Scientist: The target is the bacterial protein RlpA, a probable endolytic peptidoglycan transglycosylase: MKQPVDWSTFRQEGEASWYGPDFHGKTTANGERYNMLRLTAAHQQLPFNTLVKVTNLYNGRAATVRINDRGPFLKGRILDLSYAAAKALGANGPGVIRVQIEVVGKALPRKAALVKARPS

The starting nanobody, numbered sequentially along its chain, is: QVKLQESGGGLVQPGESLTLSCAVSVRTFNLLAIGWYRQAPGKQREMVASIIDGGGNYYLDSVKGRFTVSRDNTKNTVKLQMNSLKPEDTAIYYCNATEVVPTSTTDYWGQGTQVTVSS

This is the structural model for those sequences.
């Protein structure tokens, strides 16, 4: 019998970046196709379909994203945002922003192809 | 309100060129992207070419070097120049605009225009 992890109080602060435009259409870790025009993100540990409020600590803007991918796996980086999410947060140019993230809910699973591990 | 209307589809021979136009009546607030999708029979709709606000232009791999998306701000149009057309480019082409707000994105679609490249 597994112990449930309570993600409802999860908060984290760190750096976020975003996917490049050539990633559009690539398969994410939860088996979806990455759509740069949707509000999604990658996180190392949060369950897929977790809804996360992301606050850009430089400008105070916030957006809600759904976790559909794994990563980033770089020290200090806690989130990779979709392009749309980065724009909603007011991120400009190449680089990273500093964010605070907090769980705000969970979305229902989308109808998609079979979920499978991403090849590396 | 965003309103999109495509024109310029038709029947062409392989190797020929075609220009699609999209008349754009937009309130330009929070526009993230504007461009072109296509849907061939039996296939899913796919992004072909889009102008991404602050991110340059996206092109589907199979059309890179052949298709060019551009925007004419004086006429409020978005164009897709399609060169070296192949039978596999046959599809209904749709103009699309996407707005972003903190909690969602919204798509606006035109009616579609048929492009047929004879085999």
């Amino acid at each position: 019998m597994k112990q449930p992890v309570d993600w409802s109080t999860f908060r984290q602060e760190g750096e976020a970046s975003w996917y490049g435009p050539d990633f559009h259409g690539k398969t994410t870790a939860n088996g979806e196709r990455y759509n740069m025009l949707r509000l999604t993100a990658a996180h190392q540990q949060l369950p897929f379909n977790t809804l996360v409020k992301v606050t850009n600590l430089y400008n105070g803007r916030a957006a809600t994203v759904r976790i559909n991918d794994r990563g980033p796996f770089l020290k200090g980086r806690i989130l990779d945002l979709s392009y749309a999410a980065a724009k909603a947060l007011g991120a400009n140019g190449p680089g990273v922003i500093r964010v605070q993230i907090e769980v705000v809910g969970k979305a229902l699973p989308r109808k998609a192809a079979l979920v499978k591990a991403r090849p590396s | 309100q965003v309103k999109l209307q495509e024109s310029g589809g038709g029947l062409v021979q392989p190797g020929e060129s075609l220009t699609l136009s999209c008349a754009v009546s937009v309130r330009t607030f929070n526009l993230l992207a504007i461009g072109w999708y296509r849907q061939a029979p039996g296939k899913q709709r796919e992004m072909v070419a889009s102008i991404i606000d602050g991110g340059g232009n996206y092109y589907l791999d199979s059309v890179k070097g052949r298709f060019t998306v551009s925007r004419d701000n004086t006429k409020n149009t978005v164009k897709l120049q399609m060169n070296s057309l192949k039978p596999e480019d046959t599809a209904i082409y749709y103009c699309n605009a996407t707005e972003v707000v903190p909690t969602s994105t919204t798509d606006y679609w035109g009616q579609g225009t048929q492009v047929t490249v004879s085999s």

Colleague: Every structure and binding outcome we discuss is a computational prediction, not a measurement.

Scientist: Does mutating the binder's Tyr58 to Gln, in CDR2, favour or disfavour binding?

Colleague: It strongly disfavours predicted binding, so the starting design remains the parent. Tyrosine rests against the target's His24 and Met36, whereas glutamine only grazes Pro21 and Met36. The binder's Met47 and Ile52 lose contacts too, suggesting that the broad ring supports a whole patch of packing.

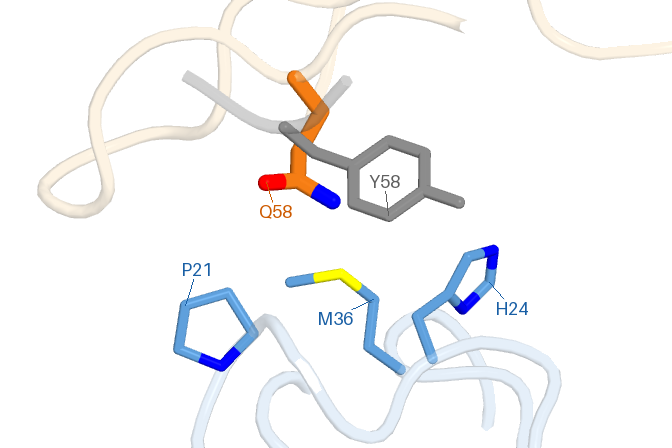
Tyr58 to Gln beside the target's Pro21, His24 and Met36, with the old side chain gray, the new one orange and target residues blue. The close-ups each come from a single predicted structure, whose polar contacts are dashed; a bond that most other predictions lack is treated as absent in the text.

Scientist: Is the variant with Asp53 to Ser, also in CDR2, a stronger binder than the parent?

Colleague: No, it is predicted to be weaker, and Asp53 stays. Serine keeps the backbone hydrogen bond to the target's Tyr83, but it is uncharged and loses the salt bridge with Lys87. Nothing replaces that attraction, which probably explains the cost.

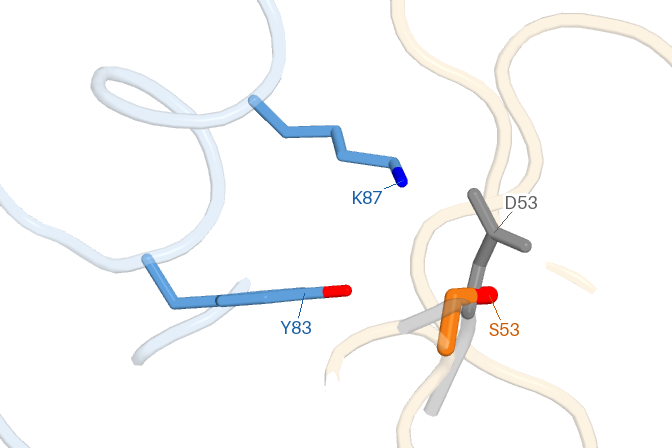
Asp53 to Ser, with the target's Tyr83 and Lys87.

Scientist: Which direction does binding move with Leu32 to Thr in CDR1?

Colleague: Downward in the prediction, so the parent stands. Leucine lies against the target's Leu37, Tyr83, Ala84 and Lys87, while threonine just brushes Leu37. The binder's Pro102 gains a contact with the target's Ala63, but its Tyr58 and Thr105 each lose one. Threonine seems too short and polar for this largely hydrophobic surface.

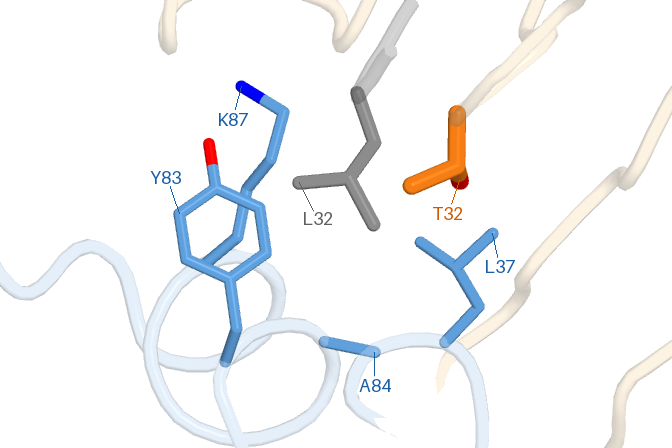
Leu32 to Thr, with the target's Leu37, Tyr83, Ala84 and Lys87.

Scientist: Is binding preserved with Asp107 to Gln in CDR3?

Colleague: No, predicted binding is reduced, and we keep Asp107. Aspartate forms a salt bridge with the target's Arg38. Neutral glutamine gives that up and hardly reaches the target's Leu37. New packing between the binder's Thr105 and that leucine apparently cannot make up for the lost charge pair.

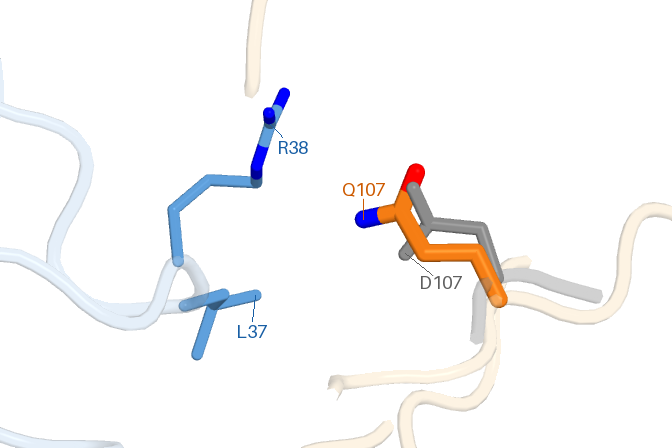
Asp107 to Gln, with the target's Leu37 and Arg38.

Scientist: What does Ile52 to Leu, in CDR2, do for binding?

Colleague: It favours binding in the model, and this variant becomes the parent. Both side chains sit against the target's Met36 and Tyr83, and the new contacts appear nearby. The binder's Leu32 gains a backbone hydrogen bond to Tyr83, and its Asp53 now packs against Lys87. Moving the side chain's branch one carbon outward may let these neighbours settle closer.

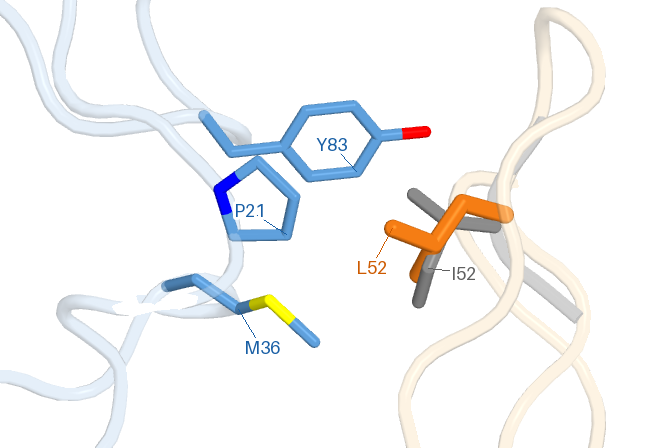
Ile52 to Leu, with the target's Pro21, Met36 and Tyr83.

Scientist: Does Tyr58 to Gly make a stronger binder than this parent?

Colleague: No, the prediction is far weaker, and Tyr58 stays. Glycine has no side chain to cover the target's His24 and Met36, and it makes the backbone more flexible. Either could matter, but the variant's placement on the target is too uncertain to say which contacts survive.

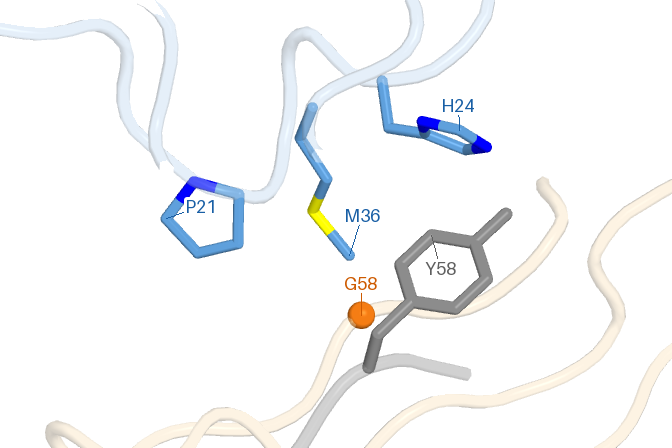
Tyr58 to Gly, with the target's Pro21, His24 and Met36.

Scientist: Which way does binding go with Leu32 to Ile?

Colleague: Upward, as modelled, so the new parent carries Ile32 along with Leu52. Isoleucine keeps the backbone hydrogen bond to the target's Tyr83 and the packing against Tyr83, Ala84 and Lys87, but lets go of Leu37. The contacts alone don't explain the gain. Since threonine branches at the same carbon and fares poorly, hydrophobic bulk probably matters here.

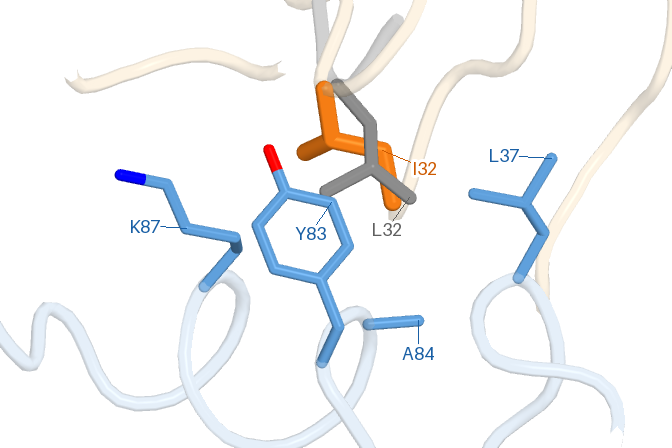
Leu32 to Ile, with the target's Leu37, Tyr83, Ala84 and Lys87.

Scientist: Does binding hold up with Leu52 to Trp?

Colleague: No, it is predicted to fall sharply, so Leu52 remains. In this parent, leucine touches the target's Pro21, Met36 and Tyr83. Tryptophan touches the same residues, but the binder's Tyr58 loses its contact with Met36. The large indole ring may crowd a space that leucine already fills.

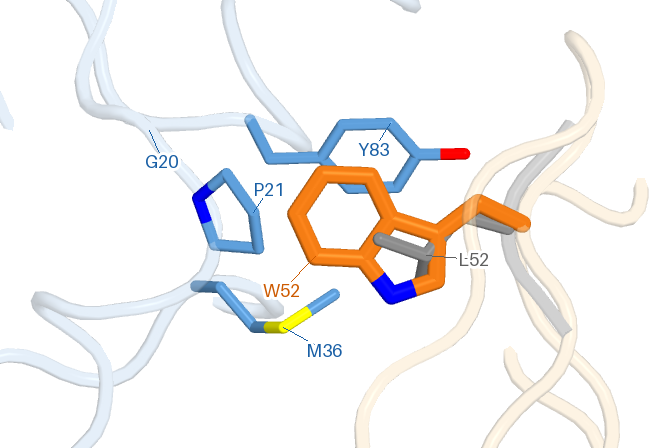
Leu52 to Trp, with the target's Gly20, Pro21, Met36 and Tyr83.

Scientist: Is Val100 to Ala, in CDR3, favourable or unfavourable?

Colleague: Very unfavourable for predicted binding, and the parent is unchanged. Valine rests on the target's Ala88, while alanine only skims Leu39, and the binder shifts on the target. The binder's Tyr37, Ser50 and Leu52 find new contacts, but its Ile32 loses its hold on the target's Tyr83 and Ala84. Valine's two methyl groups may help set how the binder sits.

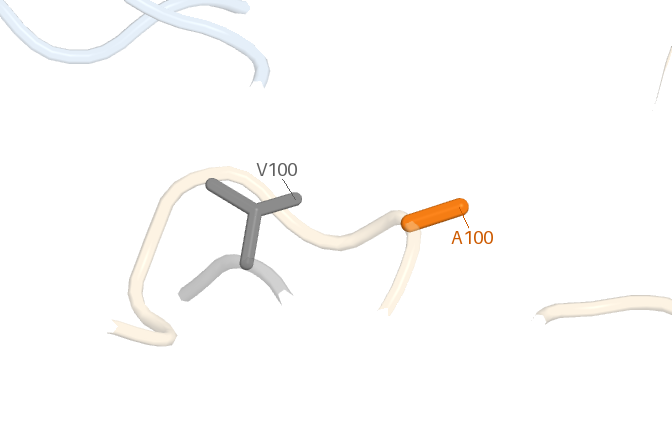
Val100 to Ala, with the old binder laid onto the new pose and no target residue close enough to draw.

Scientist: Is the Leu52 to Gln variant stronger than the parent?

Colleague: No, it is weaker in the prediction, so we keep leucine. Glutamine still meets the target's Met36 and Tyr83 but no longer Pro21. A polar amide is probably a poor match for these largely nonpolar neighbours. Together with the tryptophan result, this suggests that both size and hydrophobicity count.

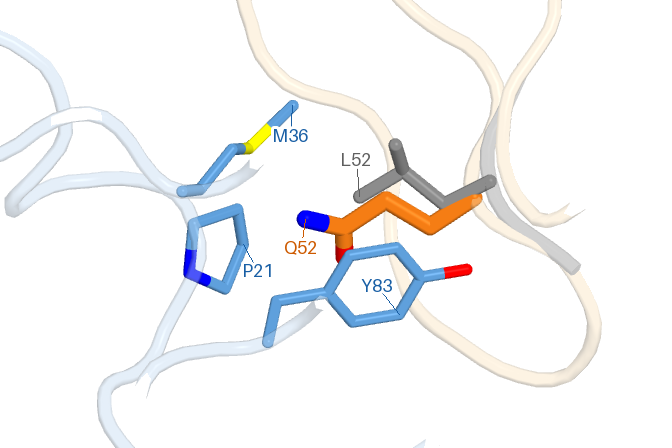
Leu52 to Gln, with the target's Pro21, Met36 and Tyr83.

Scientist: Where does Asp53 to Pro take binding?

Colleague: Nowhere; predicted binding stays about flat, and the parent keeps Asp53. Proline gives up the salt bridge and packing with the target's Lys87, and the binder's Leu52 slips off Pro21. However, position 53 now makes backbone hydrogen bonds to both Tyr83 and Lys87. That added bond, perhaps with a stiffer loop, may supply the compensation that serine lacks.

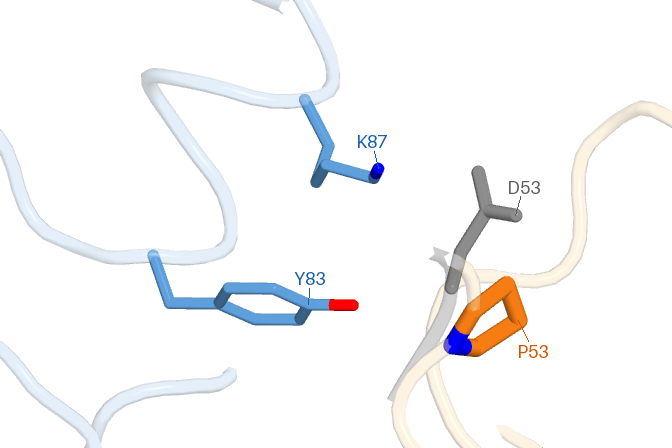
Asp53 to Pro, with the target's Tyr83 and Lys87.

Scientist: Is binding preserved with Ser104 to Gly in CDR3?

Colleague: Yes, essentially preserved in the model, and with no clear gain the parent stands. Both residues make only glancing contact with the target's Leu39. The binder's Thr105 stops packing against that leucine, at little apparent cost.

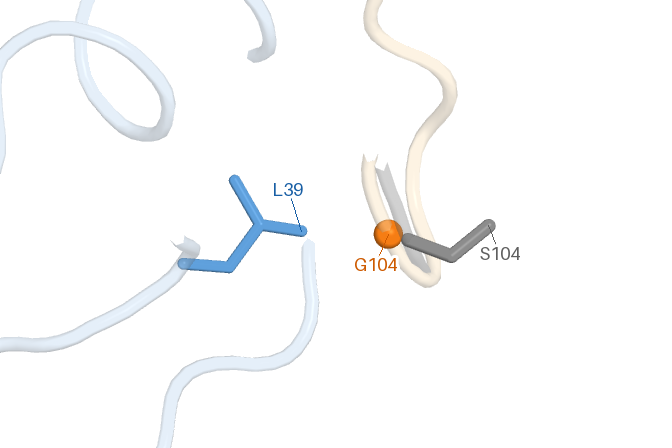
Ser104 to Gly, with the target's Leu39.

Scientist: Does Tyr58 to Val help or hinder binding?

Colleague: It hinders predicted binding, so Tyr58 stays. Tyrosine here spans the target's Pro21, His24 and Met36, and valine reaches only the latter two. The binder's Leu52 also loses Pro21, and its framework Lys64 loses a salt bridge with the target's Asp22. A small hydrophobic side chain seems to do only part of the ring's job.

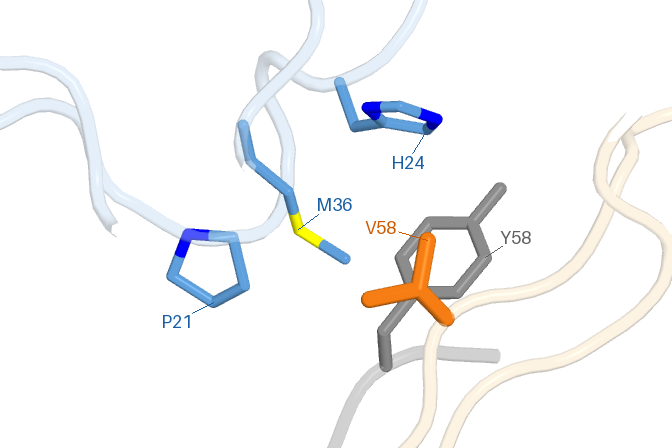
Tyr58 to Val, with the target's Pro21, His24 and Met36.

Scientist: Does Ser104 to Phe give a stronger binder?

Colleague: No, the two are predicted to be about equivalent, and Ser104 remains. Despite its size, phenylalanine only brushes the target's Leu39, as serine does. Added hydrophobic surface presumably brings little unless it lies against the target.

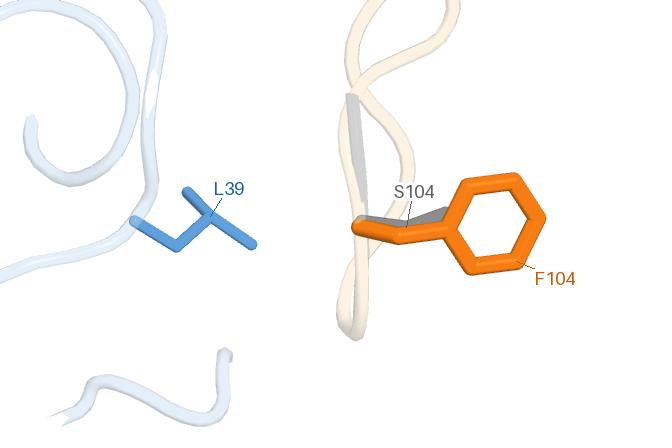
Ser104 to Phe, with the target's Leu39.

Scientist: Which direction does binding move with Ala33 to Ile in CDR1?

Colleague: Upward in the prediction, and Ile33 joins Ile32 and Leu52 in the new parent. Alanine contacts only the target's Leu37, while isoleucine extends to Tyr83 and Ala84 as well. The binder's Leu31 gains packing against Lys87, and its Ile32 gives up its hydrogen bond to Tyr83 and its packing on Tyr83 and Ala84. Position 33 seems to take over that hydrophobic patch and fill it better.

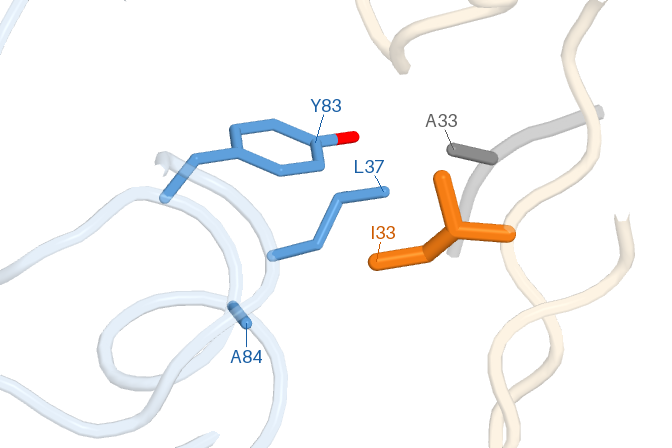
Ala33 to Ile, with the target's Leu37, Tyr83 and Ala84.

Scientist: On this parent, is binding preserved with Val100 to Ala?

Colleague: No, predicted binding again drops steeply, and Val100 stays. Valine now only skims the target's Leu39, Ala84 and Ala88. Alanine keeps just the faint Leu39 contact, and the binder adopts a different pose. Such light contacts don't explain so large a loss, so valine may act by shaping or positioning CDR3.

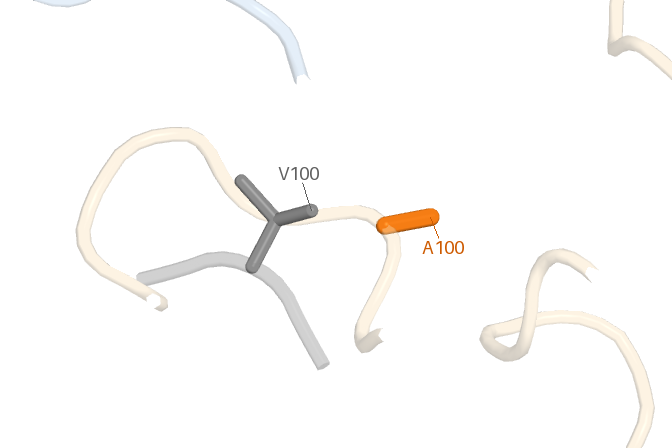
Val100 to Ala, with the old binder overlaid on the new pose and no target residue near enough to show.

Scientist: Does Ser104 to Thr favour or disfavour binding?

Colleague: It does neither in the model, so the parent is retained. Threonine, like serine, hardly meets the target's Leu39. The binder's Thr105 gains a hydrogen bond to the backbone of the target's Leu37, without a clear benefit. Position 104 appears to sit at a tolerant edge of the interface.

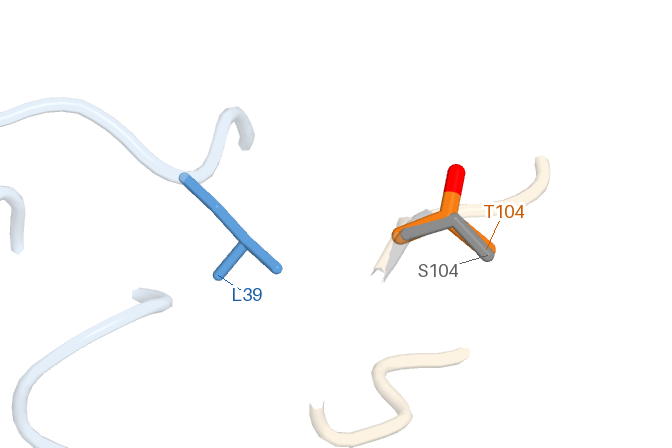
Ser104 to Thr, with the target's Leu39.

Scientist: Is the Tyr58 to Lys variant stronger than the parent?

Colleague: No, it is predicted to be much weaker, and we keep tyrosine. Lysine packs against the target's Pro21 and hydrogen-bonds to its backbone, but it abandons His24 and Met36, and the binder shifts. A flexible, charged chain seems a poor substitute for a flat ring across this patch.

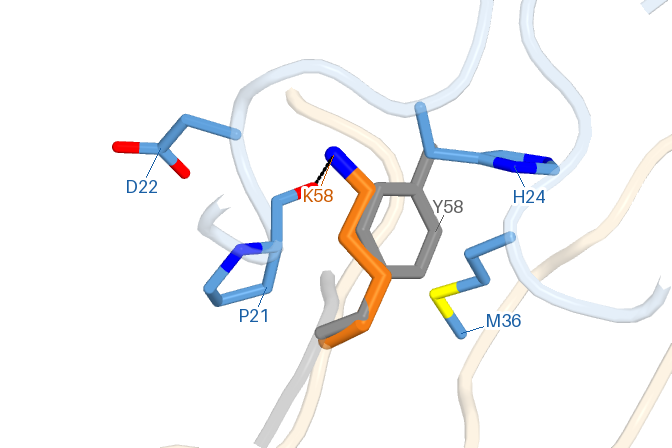
Tyr58 to Lys, with the target's Pro21, Asp22, His24 and Met36.

Scientist: Which design is best overall?

Colleague: The one carrying Leu32 to Ile, Ala33 to Ile and Ile52 to Leu. It is predicted to bind far better than the start, with a confidently modelled interface. Its sequence is: QVKLQESGGGLVQPGESLTLSCAVSVRTFNLIIIGWYRQAPGKQREMVASILDGGGNYYLDSVKGRFTVSRDNTKNTVKLQMNSLKPEDTAIYYCNATEVVPTSTTDYWGQGTQVTVSS

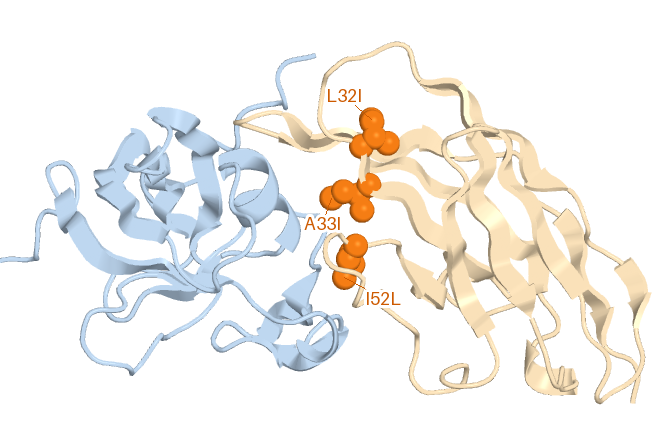
The whole final complex, with the target pale blue, the binder pale orange and the side chains that differ from the start as orange spheres.

Scientist: What does this target want from a binder?

Colleague: The predictions favour closely fitted hydrophobic packing, flanked by charge pairs. The binder's Ile33 covers the target's Leu37, Tyr83 and Ala84, with Ile32 as its preferred neighbour. Leu52 suits the target's Pro21, Met36 and Tyr83, and Tyr58 spans Pro21, His24 and Met36 better than any replacement tried. Val100 is worth keeping despite its light contacts.

Among the charges, they favour the binder's Asp107 against the target's Arg38, and Asp53 against Lys87, although proline does about as well at 53. The model also has the binder's Leu31, Met47, Lys64, Thr98, Pro102 and Thr105 in contact, but these are untested by mutation.

The predictions argue against a small polar residue at 32, a bulky or polar one at 52, losing the ring at 58, trimming 100 to alanine, and removing either aspartate's charge without compensation. Position 104 accepts small and large side chains alike, with no predicted gain.